Target, a nucleotidyltransferase domain-containing protein from Parashewanella: MIEIRKKDLLTIKHIAANTLIDGSKLWAYGSRVKGTSYEASDLDLVIITPKGKVNDIVDFREKLQESTLPILVQAYGWEYLPEHFKASIKTCYEEILF

Starting nanobody, numbered sequentially along the chain shown: QVQLQESGGGLVQAGGSLRLSCAASGSTSGIISMGWYRQAPGKEREFVAGILRAGFTAYADSVKGRFTISRDNDTVYLQMNSLKPEDTAVYYCAADVLISRRDGELEEYWGQGTQVTVSS

The predicted pose of the binder on its target:
Amino acid sequence: MIEIRKKDLLTIKHIAANTLIDGSKLWAYGSRVKGTSYEASDLDLVIITPKGKVNDIVDFREKLQESTLPILVQAYGWEYLPEHFKASIKTCYEEILF
Amino acid sequence: QVQLQESGGGLVQAGGSLRLSCAASGSTSGIISMGWYRQAPGKEREFVAGILRAGFTAYADSVKGRFTISRDNDTVYLQMNSLKPEDTAVYYCAADVLISRRDGELEEYWGQGTQVTVSS
């Protein structure tokens, strides 16, 4: 379970559904998934883009920043991450369905 | 462009500790990750520890539980505890900088390295 308010999770789901290419996946990781977060912790997300498609990751981040979310959301494209981060994230993540 | 400056290397006995620092300067807003690699004589450079700008960390199996990476703004630290002779290497700081929003291309920047020597 992601350590975040239900209201904020719904906001993230709404923005993802209206911004990301159909078939994209959204994974949460980091302290809010590991159970080590504090109130001001960032929410860490990766976006998994379907093969042959392109998501505008900066646009997604900007929409989250312009929203009512009370926390910073860090979002990276999965395909951009170095392999050692991918390996670590795969040990402890939670998918956000949208 | 990013410049990286390592410090904190030295000679230490097995079982001892060292703390490495790496300060990034220049155009640092595009850095998505920083980390440490090491290269022993006659061996290939290997990943040691990395940290994303958001604080997520990754470690090589050989150092888990002994080394801790942390970040304060554009400076990363590597706390190395319980050092072993096999940890002897030149330690390099590295940064990955996002240079293309659309393509997600990264450019790697490297420091000049700092020697860590662990005597038995």

The structures and binding outcomes described here are all computational predictions; none of them was measured in an experiment.

Design 1: leucine in place of Ile32, arginine in place of Leu52

Flagging leucine in place of Ile32 together with arginine in place of Leu52: probably far looser than the parent, here the starting nanobody. In the parent, Leu52 of CDR2 lay against target Tyr76, Leu81 and Phe85, while Ile32 of CDR1 only grazed target Tyr76. The double mutant could not be placed on the target with confidence, so it had no reliable new contacts. A likely reason is that arginine put a charge where an oily side chain had met a largely hydrophobic surface. The parent was kept.

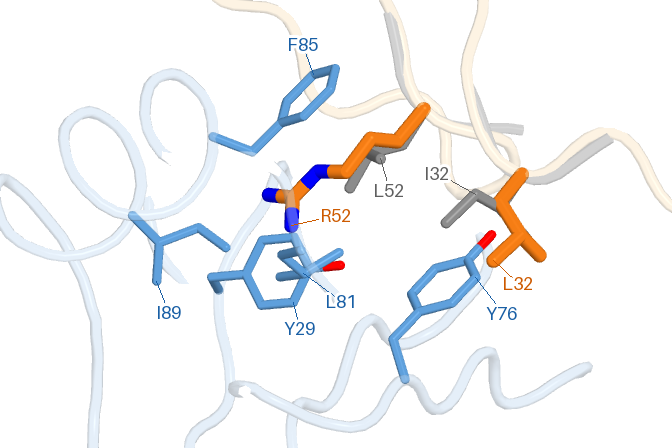
Close-up of the mutations at Leu52 and Ile32, laid onto the parent's pose, with the old side chains gray, the new ones orange and target residues Tyr29, Tyr76, Leu81, Phe85 and Ile89 blue. Throughout, dashed lines are the polar contacts of just the one model drawn; the text counts only contacts that most of the models share.

Design 2: lysine in place of Phe56, valine in place of Asp103

Lysine in place of Phe56 with valine in place of Asp103 vs. the parent (predicted binding): large advantage to the parent. Phe56, in CDR2, was surrounded by target Tyr29, Gly30, Phe85, Ser88 and Ile89. Asp103, in CDR3, made only slight contact with target Tyr80. Again the model gave no trustworthy placement. Lysine probably suited this site poorly because it is charged and lacks an aromatic ring, though the pair was not separated. The parent was unchanged.

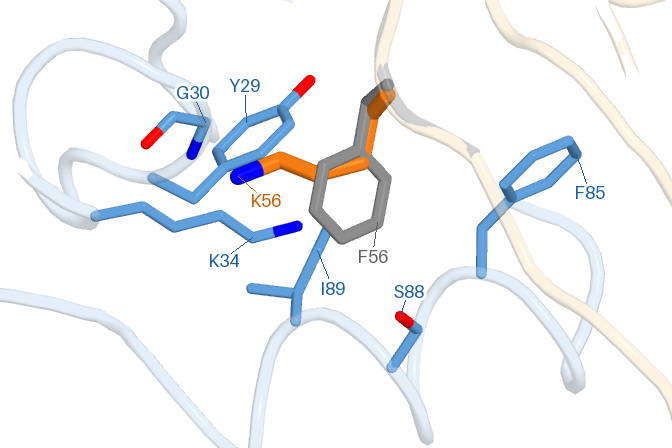
Close-up of lysine in place of Phe56, laid onto the parent's pose, with target residues Tyr29, Gly30, Lys34, Phe85, Ser88 and Ile89.

Design 3: arginine in place of Ser33

In terms of predicted binding, arginine in place of Ser33 was a large step backward from the parent. Ser33, in CDR1, was a small residue resting against target Phe85. With arginine there, the complex lost its confident placement, leaving no dependable contacts to compare. The much larger, charged side chain may not have fitted beside that aromatic residue. The starting nanobody remained the parent.

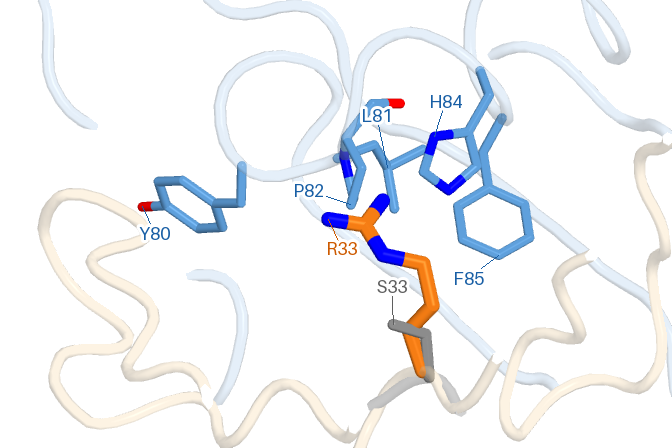
Close-up of arginine in place of Ser33, laid onto the parent's pose, with target residues Tyr80, Leu81, Pro82, His84 and Phe85.

Design 4: serine in place of Ala54, histidine in place of Asp96

Were the binder to take on serine in place of Ala54 and histidine in place of Asp96, the predicted result would be an improvement in binding. Ala54, in CDR2, had touched only target Gln74. Ser54 kept that contact, added a hydrogen bond to target Asp44, and its backbone bonded to target Tyr76. In CDR3, Asp96 had scarcely met target Pro82, whereas His96 rested on it. Ala58 lost its contact with target His84. The gain plausibly came from better polar and surface matching, but the two mutations were not tested apart. This design became the parent.

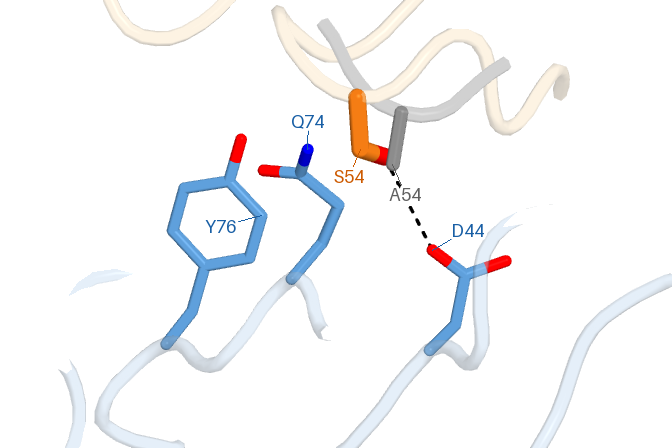
Close-up of serine in place of Ala54, with target residues Asp44, Gln74 and Tyr76.

Design 5: tryptophan in place of Arg53

Against the parent, tryptophan in place of Arg53 likely won on binding. Arg53, in CDR2, had made only marginal contact with target Tyr76. In the new model, the backbone of Trp53 formed a hydrogen bond to that tyrosine. Because the bond came from the backbone, the contacts do not show what the tryptophan ring itself contributed; it may have favored a loop shape that allowed the bond. Trp53 was carried forward in the new parent.

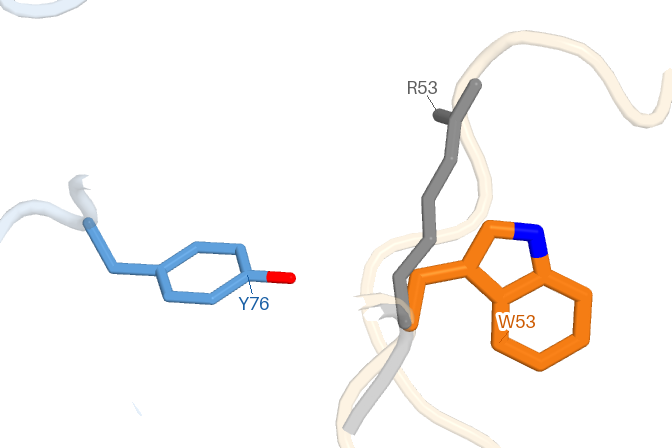
Close-up of tryptophan in place of Arg53, with target residue Tyr76.

Design 6: leucine in place of Ser54, leucine in place of Thr57

Flagging leucine in place of Ser54 with leucine in place of Thr57: probably far looser than the parent. In the current parent, Ser54 touched target Gln74 and Tyr76 and made a backbone hydrogen bond to Tyr76; its earlier bond to Asp44 was no longer present. Leu54 kept all of these contacts, and residue 57 stayed at the edge of target Ser88 in both designs. The contact pattern therefore does not explain the loss. One possibility is that oily leucine sat poorly near polar Gln74 and Asp44. The parent stood.

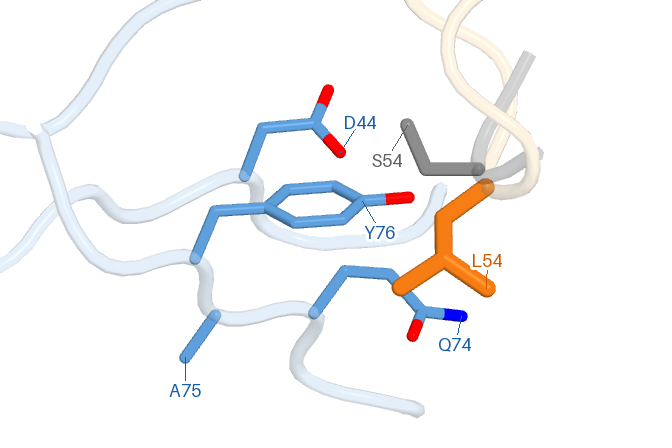
Close-up of leucine in place of Ser54, with target residues Asp44, Gln74, Ala75 and Tyr76.

Design 7: histidine in place of Ser54, isoleucine in place of Leu98

Histidine in place of Ser54 with isoleucine in place of Leu98 vs. the parent (predicted binding): large advantage to the parent. His54 retained the contacts of Ser54 and added hydrogen bonds to target Asp44 and Tyr76. In CDR3, Ile98 still lay against target Tyr80, as Leu98 had. The additional bonds did not bring tighter predicted binding, and the contacts give no clear reason. Histidine's greater bulk may have carried a cost, but the change at Leu98 cannot be excluded. Neither mutation was kept.

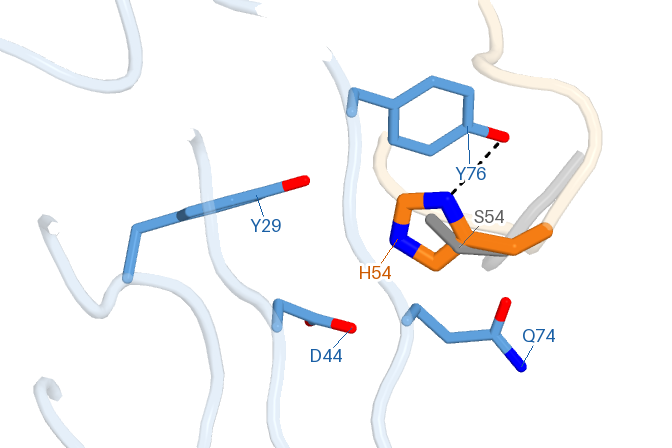
Close-up of histidine in place of Ser54, with target residues Tyr29, Asp44, Gln74 and Tyr76.

Design 8: tyrosine in place of Gly104, proline in place of Leu106

In terms of predicted binding, tyrosine in place of Gly104 with proline in place of Leu106 was an improvement over the parent. Gly104, in CDR3, had barely reached target Tyr80. Tyr104 lay against target Glu79 and Tyr80, and its side chain hydrogen-bonded to Thr49 and to the backbone of Asn55. Pro106 kept the contact of Leu106 with target Tyr80 but gave up the one with Pro82. Tyrosine's ring and hydroxyl offer a likely reason for the gain, although proline's share is unknown. Both mutations entered the new parent.

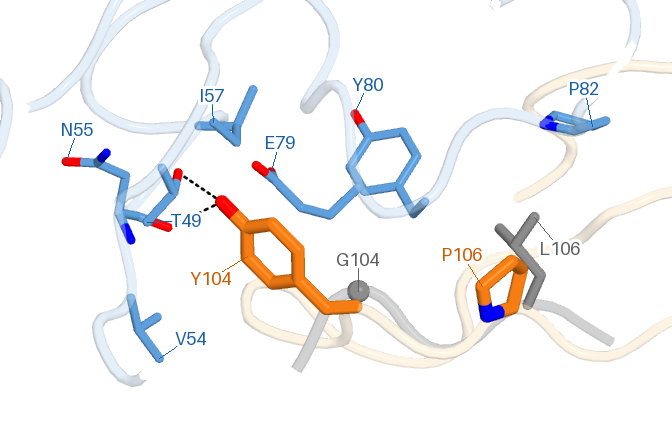
Close-up of tyrosine in place of Gly104 and proline in place of Leu106, with target residues Thr49, Val54, Asn55, Ile57, Glu79, Tyr80 and Pro82.

Design 9: leucine in place of Phe56

Were the binder to take on leucine in place of Phe56, the predicted result would be a large loss of binding. Leu56 still met target Tyr29, Phe85, Ser88 and Ile89, but no longer Gly30. Elsewhere, Ile32 lost target Tyr80, Trp53 lost its backbone bond to Tyr76, and Ser54 left Gln74. New contacts, including a hydrogen bond from Ser54 to target Tyr29, did not compensate. Hydrophobicity alone was apparently not enough here; the aromatic ring probably filled the site better. Phe56 stayed in the parent.

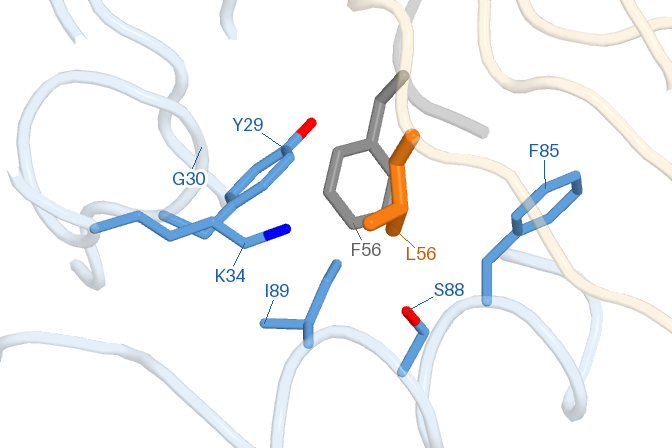
Close-up of leucine in place of Phe56, with target residues Tyr29, Gly30, Lys34, Phe85, Ser88 and Ile89.

Design 10: leucine in place of Ala58

Against the parent, leucine in place of Ala58 likely lost on binding, by a plain rather than a large margin. Ala58, in CDR2, touched target Phe85. Leu58 reached further, to target His84, Phe85 and Ser88, but neighboring Phe56 gave up its contacts with Ser88 and Ile89. The larger side chain probably gained surface at the expense of the phenylalanine beside it. Ala58 was retained.

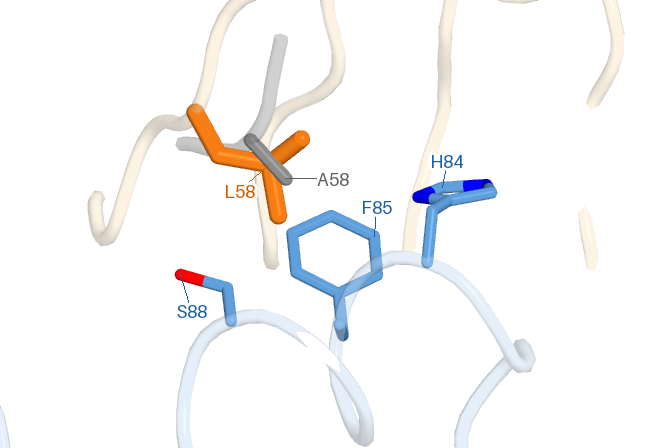
Close-up of leucine in place of Ala58, with target residues His84, Phe85 and Ser88.

Design 11: glutamine in place of Tyr104

Flagging glutamine in place of Tyr104: probably far looser than the parent. Gln104 kept the hydrogen bond to the backbone of target Asn55 and the contact with Tyr80, and it gained Ile57. It lost the bond to Thr49 and the contact with Glu79. Trp53 also lost its backbone bond to target Tyr76. A polar side chain without an aromatic ring was probably a poor substitute for tyrosine. As the only mutation here, it showed that Tyr104 mattered to the prediction. The parent was kept.

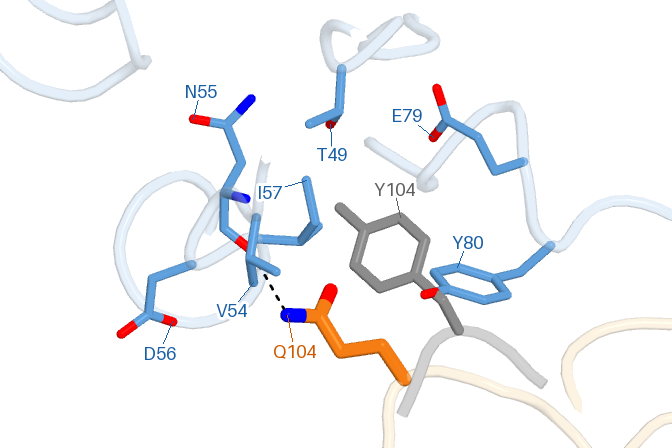
Close-up of glutamine in place of Tyr104, with target residues Thr49, Val54, Asn55, Asp56, Ile57, Glu79 and Tyr80.

Design 12: glutamine in place of Ala58, valine in place of Leu98

Glutamine in place of Ala58 with valine in place of Leu98 vs. the parent (predicted binding): large advantage to the parent. Gln58 kept target Phe85 and added contact and a hydrogen bond with Ser88. Val98, however, had no lasting contact with the target, where Leu98 had rested on Tyr80. Tyr104 also lost its bond to Thr49. Shorter valine may have failed to reach Tyr80, but the two mutations cannot be separated. The parent did not change.

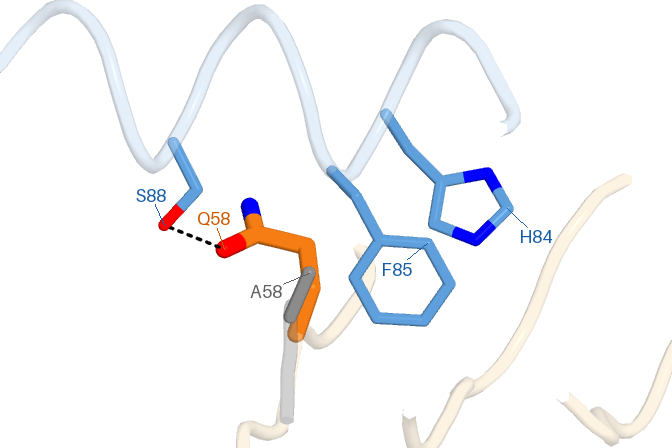
Close-up of glutamine in place of Ala58, with target residues His84, Phe85 and Ser88.

Design 13: alanine in place of Ser54, glycine in place of Tyr104

In terms of predicted binding, alanine in place of Ser54 with glycine in place of Tyr104 was a large step backward from the parent. Ala54 preserved every contact of Ser54, including the backbone bond to target Tyr76. Gly104 kept only a faint touch on Tyr80, and Ile32 and Leu98 also lost that tyrosine. The missing tyrosine side chain is the likelier cause, though alanine's effect was not isolated. The parent was retained.

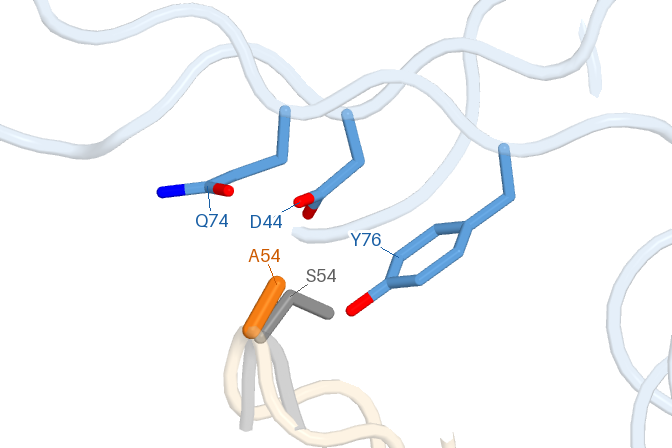
Close-up of alanine in place of Ser54, with target residues Asp44, Gln74 and Tyr76.

Design 14: aspartate in place of Ser54, asparagine in place of Phe56

Were the binder to take on aspartate in place of Ser54 and asparagine in place of Phe56, the predicted result would be a large loss of binding. Asp54 bonded to target Tyr29 but sat near Asp44, which carries the same negative charge. Asn56 held only Tyr29 of the five target residues Phe56 had touched. The backbone bond from Trp53 to Tyr76 and the bond from Tyr104 to Thr49 were also lost. Charge repulsion and the missing aromatic ring probably both hurt, in unknown proportion. Neither mutation was carried forward.

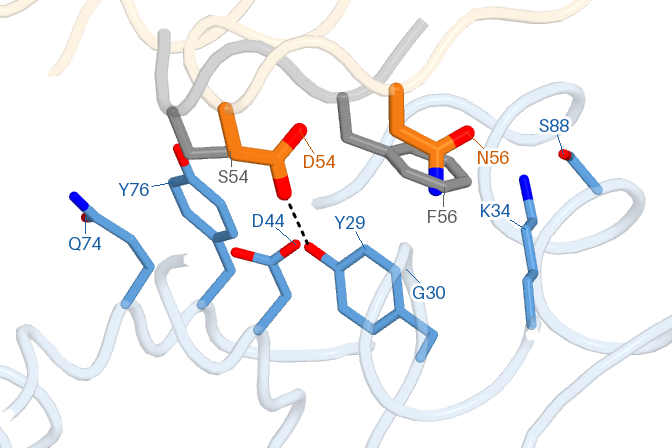
Close-up of asparagine in place of Phe56 and aspartate in place of Ser54, with target residues Tyr29, Gly30, Lys34, Asp44, Gln74, Tyr76 and Ser88.

Design 15: lysine in place of Arg101

Against the parent, lysine in place of Arg101 likely lost on binding, and by a large margin. In the parent, Arg101 of CDR3 lay against target Asp56 and Val58 and formed salt bridges with Asp56 and Glu62. Lys101 only skimmed Val58, and Tyr104 lost its contacts with Thr49 and Glu79. Positive charge alone was evidently not sufficient in the model; arginine's broader charged group may be better able to engage two acids. Arg101 stayed.

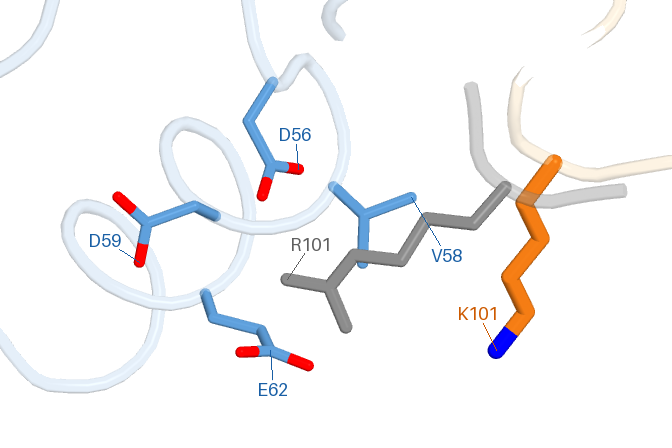
Close-up of lysine in place of Arg101, with target residues Asp56, Val58, Asp59 and Glu62.

Design 16: arginine in place of Ser33, phenylalanine in place of Trp53

Flagging arginine in place of Ser33 with phenylalanine in place of Trp53: probably far looser than the parent. Arg33 exchanged the contact with target Phe85 for Pro82 and a hydrogen bond to the backbone of Tyr80. Phe53 lost the backbone bond to target Tyr76, Ile32 lost Tyr80, and His96 lost Pro82. Bulky, charged arginine probably disturbed the surrounding contacts, but the share due to phenylalanine is unresolved. The parent remained in place.

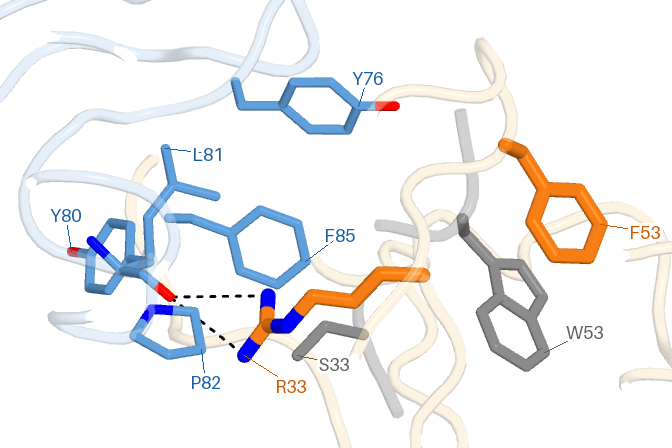
Close-up of arginine in place of Ser33 and phenylalanine in place of Trp53, with target residues Tyr76, Tyr80, Leu81, Pro82 and Phe85.

Best design overall

The best design was the parent established by design 8, carrying Trp53, Ser54, His96, Tyr104 and Pro106. It was predicted to bind far better than the starting nanobody.

Final sequence: QVQLQESGGGLVQAGGSLRLSCAASGSTSGIISMGWYRQAPGKEREFVAGILWSGFTAYADSVKGRFTISRDNDTVYLQMNSLKPEDTAVYYCAAHVLISRRDYEPEEYWGQGTQVTVSS

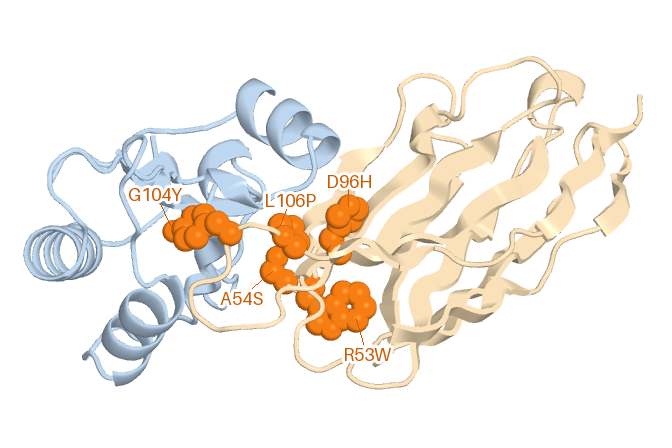
The whole final complex, with the target pale blue, the binder pale orange and the side chains that differ from the start shown as orange spheres.

What this target wants from a binder

The predictions favor an aromatic anchor at binder position 56, where phenylalanine meets target Tyr29, Gly30, Phe85, Ser88 and Ile89; leucine alone was much worse there. They also favor tyrosine at 104, beside target Thr49, Asn55, Glu79 and Tyr80, and arginine at 101, facing the acids Asp56 and Glu62. Lysine did not replace that arginine.

Small residues are favored at 33 and 58: arginine at 33 and leucine at 58 each lost when tested alone. Serine looks suitable at 54, and a negative charge near target Asp44 is best avoided, although every mutation at 54 was paired with another. Leucine at 52 and 98 and tryptophan at 53 are also reasonable to keep, with less certainty for 52 and 98, where the alternatives were tested only in pairs. The separate contributions of His96 and Pro106 remain open.

Extra contacts or hydrogen bonds did not guarantee a better prediction. The favored course is to preserve the aromatic and arginine anchors, and to avoid bulk that displaces their neighbors.